Client: The site I have in mind features a tyrosine on an exposed strand of PqqD, coenzyme PQQ synthesis protein D from Gloeobacter kilaueensis. My binder is a 63-residue minibinder.

Target: MNIAKMSSSEGPAFTIAADVLYRQVGDEAILLHASTGNYYALNETAIYLWEGLCSGQPQAGVERVLAEYEVEPEQLERDLQAMLCELTARGILVPRS

Starting binder: SREKRLFYLKEFWVDIEELRKKISKLGGLSAKEINEKLLDYVIEKYLKEGRRVKDVRYRRKRR

A model of the two together, with the target as the first chain:
């Protein structure tokens, strides 16, 4: 999955919803969707990926996971895609219109 | 076929409208301050419940 490296001419495929609140707590984080009341606990790998997305550098998040965890890049790409799908379904990520 | 995600997203819910109303009645708070109190409440609730399940699907490299 190559969402992280979309050129400026294509733009990012997603934006983060405006009312999403985030705070890291130790090696976990809380992500609160303030319009719905849904919130999520993120583990360390999810934190790396989320922070990459927030910074506009999703590949940096991927590289942090690969540096610290035993995982194949293809498996991590599938898991990132699943994370994006789940967050989009929950309204945390919004596809660009 | 296990559908466990390799990153852990544990989902929870809070009655955000009721909580926001209670916080807003304190008065004198900016929208940013209200949001910070919402997060404070949610984090406190999460930590108090003690449901800190470690996801072991990825193994950490040794350090």
């Amino acid at each position: 999955m190559n969402i992280a490296k979309m050129s400026s001419s294509e733009g990012p495929a997603f934006t983060i919803a405006a009312d999403v609140l985030y705070r890291q707590v130790g090696d976990e984080a809380i992500l609160l969707h303030a319009s719905t009341g849904n919130y999520y606990a993120l583990n360390e790998t999810a934190i790396y990926l989320w922070e990459g997305l927030c910074s506009g550098q999703p590949q940096a998040g991927v590289e942090r996971v690969l540096a610290e965890y035993e995982v194949e890049p293809e498996q991590l790409e599938r898991d990132l895609q699943a994370m994006l799908c789940e967050l989009t379904a929950r309204g945390i990520l919004v596809p660009r219109s | 076929s296990r559908e466990k995600r390799l990153f852990y997203l544990k989902e929870f819910w809070v009655d955000i409208e009721e909580l926001r109303k209670k916080i807003s009645k304190l008065g004198g708070l900016s929208a940013k301050e209200i949001n910070e109190k919402l997060l404070d409440y949610v984090i406190e609730k999460y930590l108090k419940e003690g449901r800190r399940v470690k996801d072991v699907r990825y193994r950490r490299k040794r350090r």

Consultant: That is target Tyr39, which the binder's strand pairs with. Every structure and outcome here is predicted, and none rests on measured binding.

Client: Identify the impact on binding strength of binder mutations Leu6 to Ile, Leu39 to Ile and Arg59 to Leu.

Consultant: Predicted strength is about the same, so the parent sequence stays. Loop residue Ile6 reaches target Val71 and Leu76, and helical Ile39 keeps leucine's partners. Leu59 gives up a backbone hydrogen bond to target Glu70, but binder Arg60 takes it over.

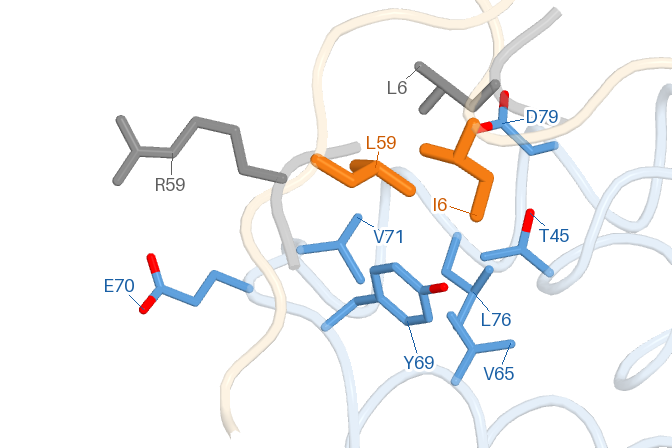
Leu6 to Ile and Arg59 to Leu near target Glu70, Val71 and Leu76, with old side chains gray, new ones orange and target residues blue. In every panel, a dashed line is a polar contact in that particular model; the description keeps to bonds found in a majority of the models.

Client: Do Leu9 to Glu, Glu36 to Arg and Arg52 to Gln weaken or strengthen binding?

Consultant: Neither, by prediction, and the parent stands. Strand position 9 loses target Leu42, and loop position 52 loses its salt bridge to target Glu28. A new backbone bond from binder Phe7 to target Asn43 may compensate.

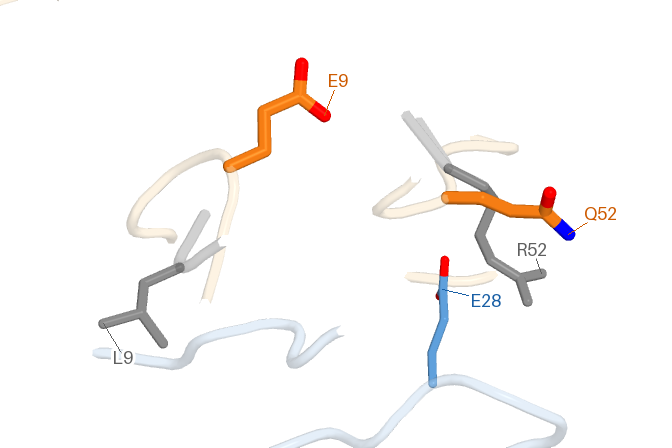
Leu9 to Glu and Arg52 to Gln with target Glu28, the old binder overlaid on the new pose.

Client: Briefly, what is the expected effect of Leu6 to Phe, Phe12 to Trp and Asp55 to Ser?

Consultant: Essentially none is expected, so none is kept. Positions 6 and 55 only graze the target before and after. Trp12 holds target Tyr39 by backbone and ring, as phenylalanine does.

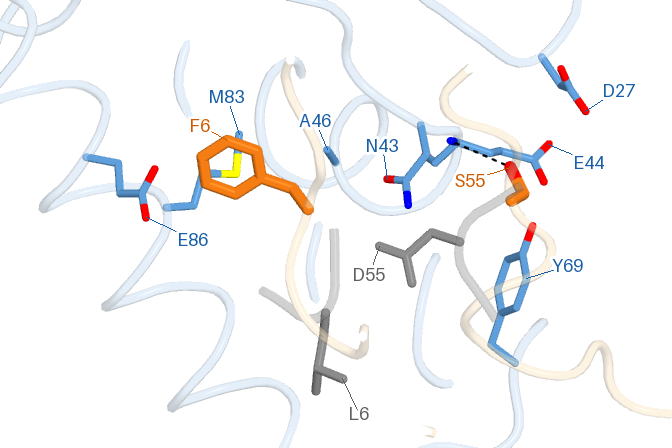
Leu6 to Phe and Asp55 to Ser with target Asn43 and Ala46, the old binder overlaid on the new pose.

Client: How do Trp13 to Lys and Arg57 to Ser change affinity?

Consultant: Predicted affinity hardly moves, and the parent stays. Lys13 preserves the hydrogen bond to the backbone of target Thr36 but loses the ring's contact with target Gly37 and Asn38. Position 57 remains peripheral.

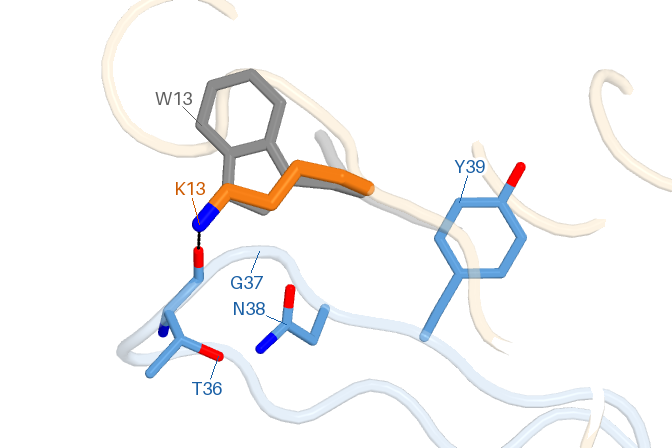
Trp13 to Lys beside target Thr36, Gly37 and Asn38.

Client: What is the impact of Glu36 to Met, Leu39 to Tyr and Asp40 to Glu?

Consultant: Predicted binding strength falls sharply, and the candidate is dropped. All lie in the binder's second helix. Met36 makes no lasting contact, and Glu40 loses aspartate's salt bridge to target Arg23. Tyr39 keeps leucine's partners, but its bulk may shift the helix, since binder Ile43 leaves target Val25.

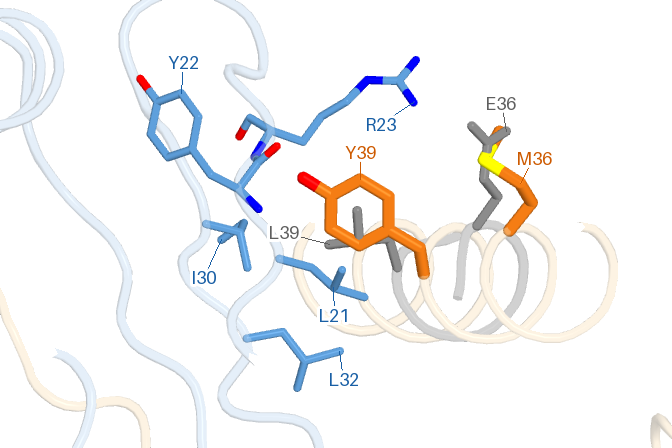
Leu39 to Tyr and Glu36 to Met near target Leu21, Arg23 and Leu32.

Client: Do Phe7 to Leu, Val42 to Phe and Arg60 to Met strengthen or weaken it?

Consultant: They weaken it greatly in the model and are set aside. Leu7 loses target Asp79, and uncharged Met60 cannot pair with target Glu44 and Glu68. Phe42 adds target Ile30, yet the binder's strand loses hydrogen bonds, perhaps through crowding.

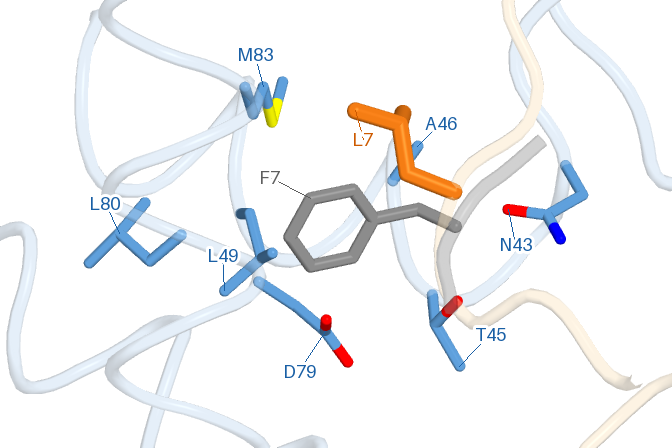
Phe7 to Leu near target Ala46, Asp79 and Met83.

Client: What should I expect from Arg5 to Lys and Arg60 to Lys?

Consultant: No real effect is expected, so the parent remains. Position 5 stays off the target. Lys60 loses the bridge to target Glu68 but retains the one to target Glu44, suggesting either positive side chain can serve.

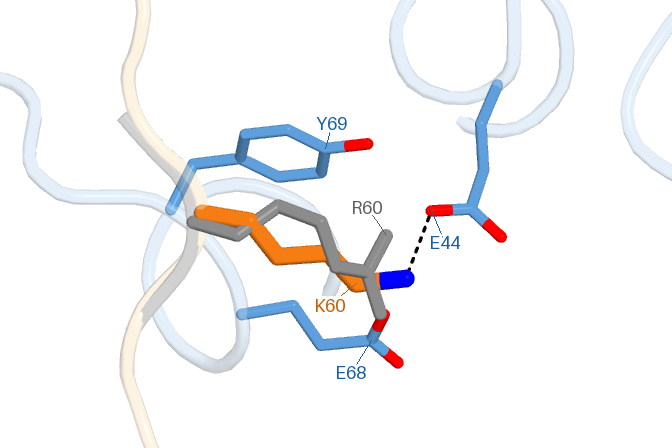
Arg60 to Lys with target Glu44, Glu68 and Tyr69.

Client: What do Tyr8 to Val, Glu11 to Tyr and Phe12 to Gly do to affinity?

Consultant: They raise predicted affinity, and this becomes the parent sequence. Val8 keeps its backbone bond to target Asn43 and now nestles against it. Tyr11 trades a salt bridge with target Arg90 for hydrogen bonds to it and target Asn38, still lying against target Tyr40. Gly12 pairs with target Tyr39 without a ring. Valine suits strands and tyrosine covers more surface, but the credit cannot be divided.

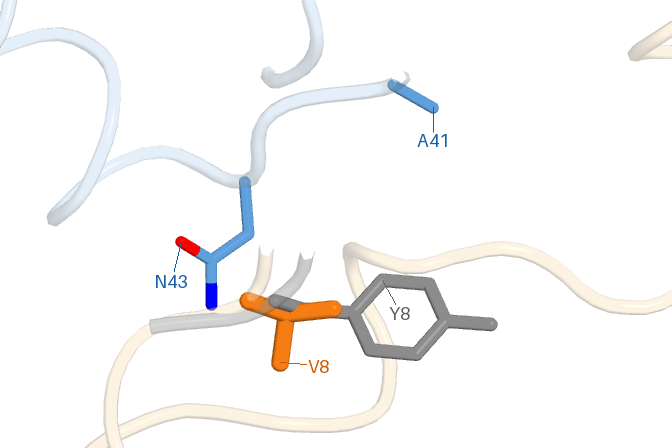
Tyr8 to Val beside target Ala41 and Asn43.

Client: Identify the impact of Arg5 to Met, Glu36 to Arg and Leu38 to His.

Consultant: Modelled binding strength decreases, so they are discarded. Met5 is off the target, and the more polar His38 loses leucine's hold on target Leu21. Arg36 replaces a hydrogen bond to target Arg23 with a nearby like charge, though that mutation is tolerated in an earlier candidate.

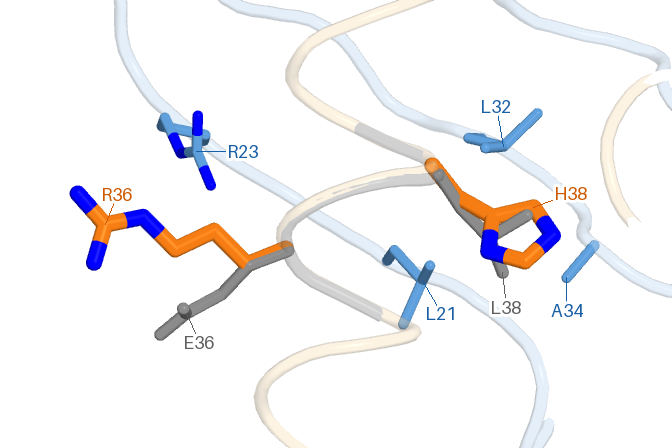
Leu38 to His and Glu36 to Arg near target Leu21 and Arg23.

Client: Is binding weaker or stronger with Phe7 to Leu, Leu39 to Phe and Arg52 to Leu?

Consultant: Much weaker, as predicted, and the parent holds. Leu7 and Phe39 both gain neighbours, so contacts explain this poorly. Leu52 forfeits the bridge to target Glu28, and the ring at 39 may displace binder Leu38, which leaves target Leu21.

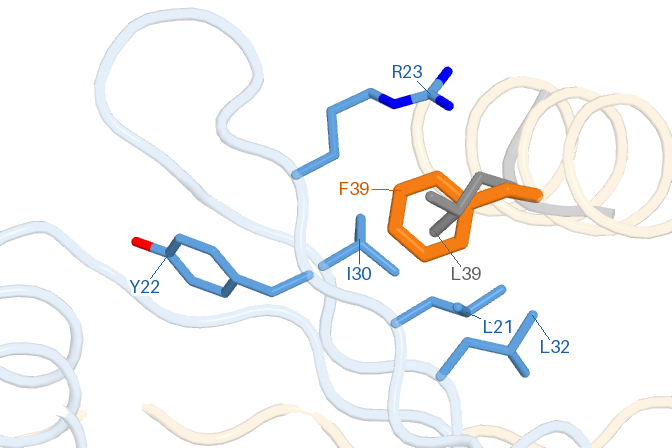
Leu39 to Phe among target Leu21, Arg23, Ile30 and Leu32.

Client: In short, what is expected of Asp55 to Ala and Tyr58 to Phe?

Consultant: They are expected to enhance binding, and both join the parent sequence. Ala55 only brushes target Asn43. Without its hydroxyl, Phe58 loses the bond to target Asp79 and shifts to lie against target Val71 and Gln75. Binder Leu6 now reaches target Val65 and hydrogen-bonds through its backbone to target Asn43 and Thr45. The shift plausibly makes room for it.

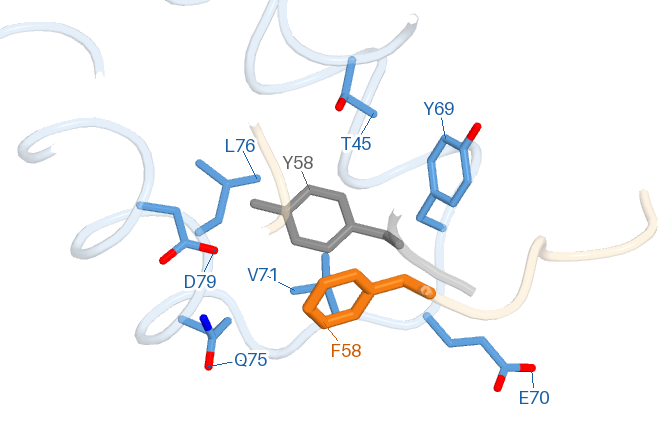
Tyr58 to Phe near target Val71, Gln75 and Asp79.

Client: How does affinity respond to Phe7 to Asn and Asn35 to Gln?

Consultant: The prediction is lower, so neither is kept. In this parent, Phe7 fills a largely hydrophobic pocket including target Ala46, Leu49, Leu80 and Met83. Small, polar asparagine abandons it, and binder Leu6 loosens too. That seems the likelier cause, since Gln35 still meets target Leu21.

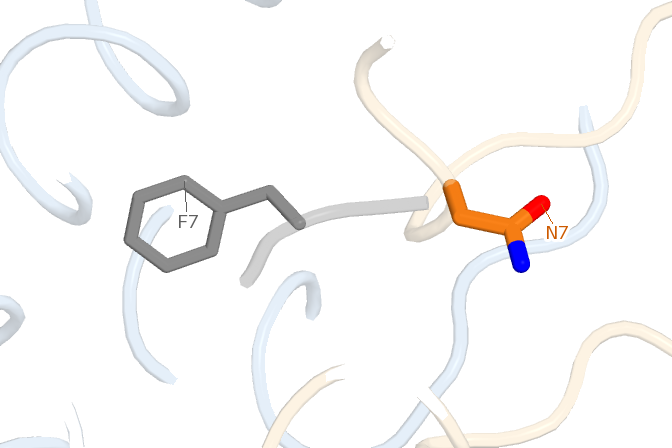
Phe7 to Asn, with the old binder overlaid on the new pose.

Client: What impact do Leu9 to Glu, Arg20 to Lys and Arg59 to Glu have?

Consultant: Computed binding strength drops steeply, and the parent stays. Leu9 now sits among target Tyr40, Leu42, Met83 and Leu87, and glutamate leaves that greasy patch. It may cost more than before because leucine has more to lose. Lys20 also drops a bond to the backbone of target Ala34, while Glu59 keeps only its backbone link to target Glu70.

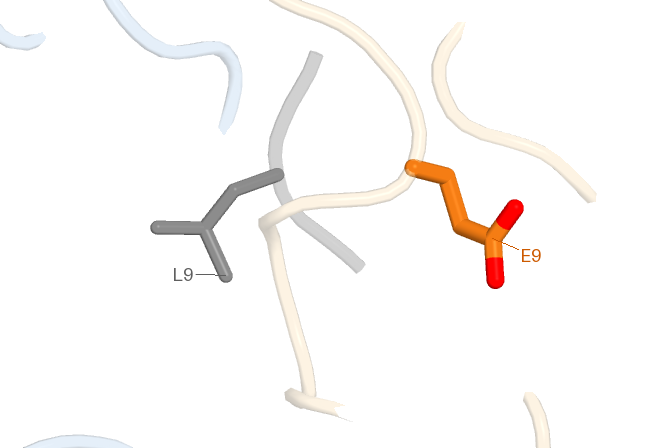
Leu9 to Glu, with the old binder overlaid on the new pose.

Client: Do Glu3 to Asp, Leu6 to Asp and Tyr11 to Val weaken or strengthen binding?

Consultant: They weaken predicted binding and are dropped. Position 3 stays clear of the target. Charged Asp6 withdraws from target Val65, Val71 and Leu76. Val11 leaves target Asn38 and Arg90 and takes up backbone pairing with target Tyr39, suggesting the strand slips.

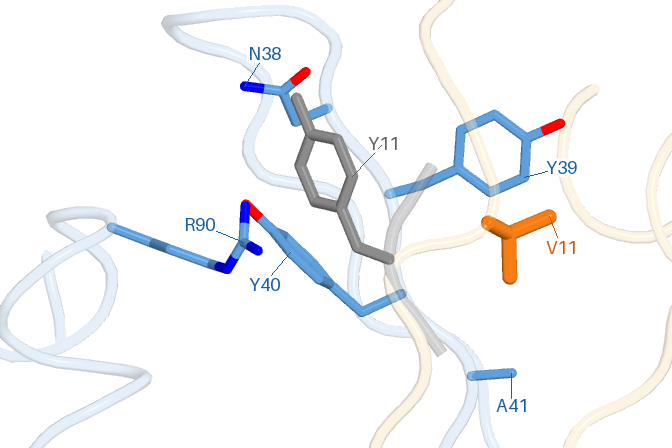
Tyr11 to Val with target Asn38, Tyr39, Tyr40 and Arg90.

Client: What is the expected effect of Gly12 to Pro, Glu49 to Leu and Arg59 to Asn?

Consultant: Greatly diminished binding is expected, so the parent remains. Proline has no amide hydrogen, and the backbone pairing with target Tyr39 disappears, a plausible cause. Position 49 stays marginal, and Asn59 keeps its backbone bond to target Glu70 but no longer rests against it.

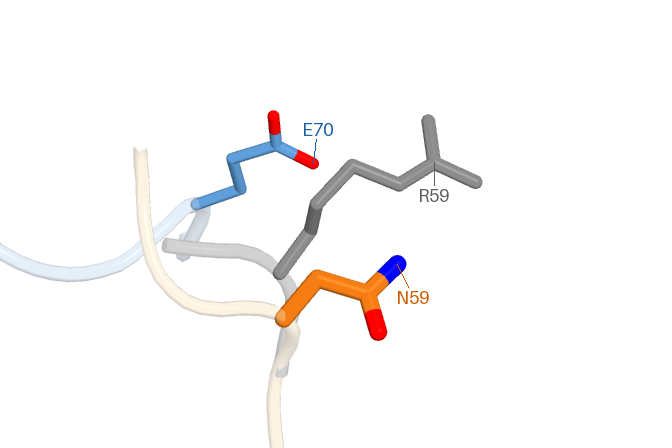
Arg59 to Asn beside target Glu70.

Client: How do Glu49 to Lys and Arg59 to Leu alter affinity?

Consultant: Predicted affinity is far lower, and neither is kept. Lys49, like glutamate, only skims target Tyr39. Leu59 moves from target Glu70 to target Tyr69 and Val71, while binder Leu6 loses Val71 and binder Arg52 loses target Glu28. Leu59 is tolerated earlier, so it may now compete with the settled Leu6, though Lys49 could contribute.

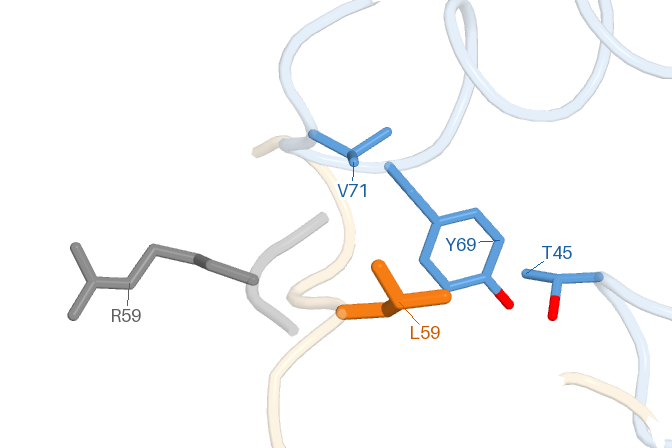
Arg59 to Leu near target Tyr69 and Val71, the old binder overlaid on the new pose.

Client: Identify the impact of Ile43 to Met and Tyr46 to Gly.

Consultant: Predicted strength decreases greatly, so the parent stands. Met43 keeps target Arg23, Val25 and Ile30. Gly46 loses tyrosine's hydrogen bond to target Glu28 and its cover over target Ile30 and Ala41. Glycine also destabilizes helices, making it the likelier cause.

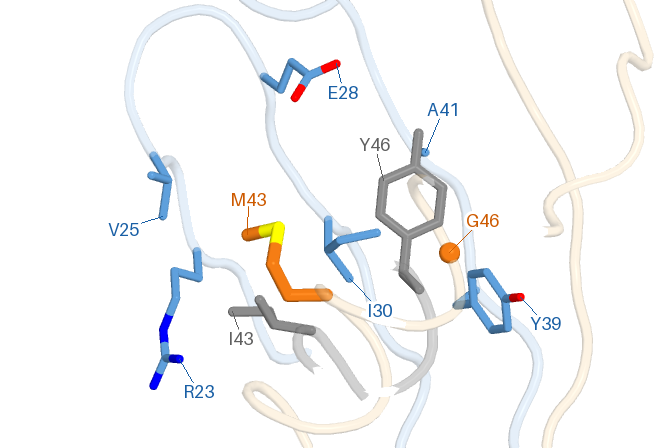
Ile43 to Met and Tyr46 to Gly near target Val25, Glu28 and Ile30.

Client: Do Trp13 to Leu and Val42 to Pro make binding stronger or weaker?

Consultant: Far weaker in the model, and they are discarded. Leu13 cannot bond to target Thr36 as tryptophan and lysine do. Pro42 loses target Leu32 and Tyr39, and may kink the helix.

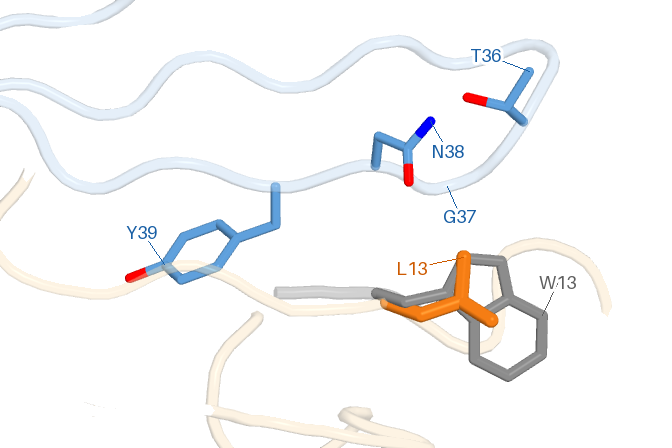
Trp13 to Leu beside target Thr36, Gly37 and Asn38.

Client: What is expected from Arg5 to Phe and Arg52 to Tyr?

Consultant: They are expected to diminish binding, so the parent stays. Position 5 only grazes target Asp79 either way. Tyr52 loses the bridge to target Glu28, which may matter, although glutamine loses it without evident cost in an earlier candidate.

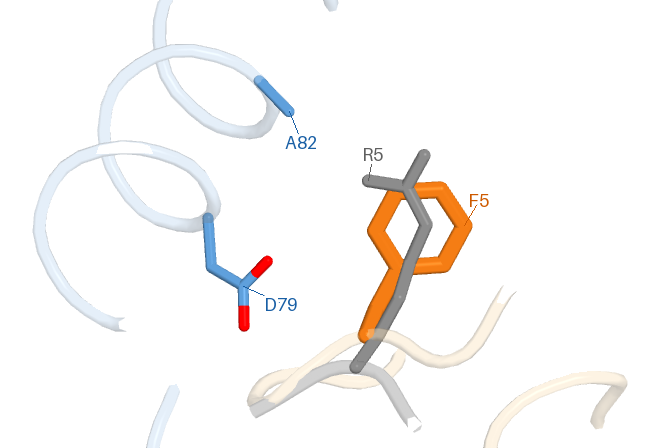
Arg5 to Phe near target Asp79 and Ala82.

Client: Which design is best overall?

Consultant: The one carrying Tyr8 to Val, Glu11 to Tyr, Phe12 to Gly, Asp55 to Ala and Tyr58 to Phe. It is predicted to bind far better than the start, with a confidently modelled interface.

Final binder: SREKRLFVLKYGWVDIEELRKKISKLGGLSAKEINEKLLDYVIEKYLKEGRRVKAVRFRRKRR

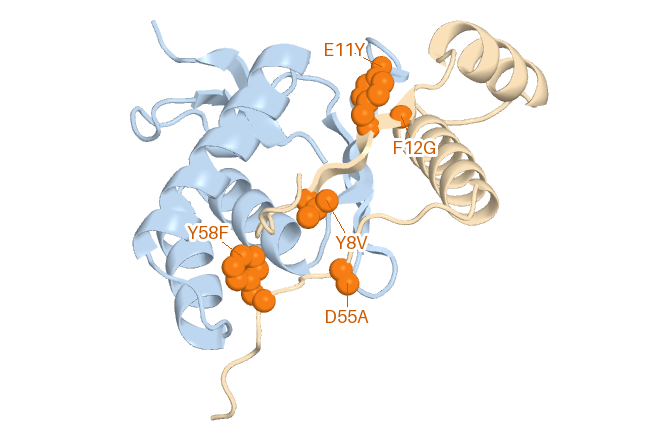
The final complex, with the target pale blue, the binder pale orange and side chains that differ from the start as orange spheres.

Client: What does this target want from a binder?

Consultant: The predictions favor a strand paired along target Gly37 to Asn43, with tyrosine at binder position 11 and a hydrogen-bond donor at 13. Hydrophobic binder residues Leu6, Phe7 and Leu9 fill the neighbouring surface, with Phe58 alongside. On the binder's helix, they favor aliphatic side chains at 38, 39, 42 and 43, Asp40 facing target Arg23, and Tyr46 reaching target Glu28. Positive charges at binder 52 and 60 suit the target's glutamates, and arginine is the safest choice at 59.

They disfavor polar replacements at binder 6, 7 and 9 once those are buried, rings at 39 or 42, proline in the strand or helix, and glycine at 46. These mutations come in groups, so each single preference is an inference.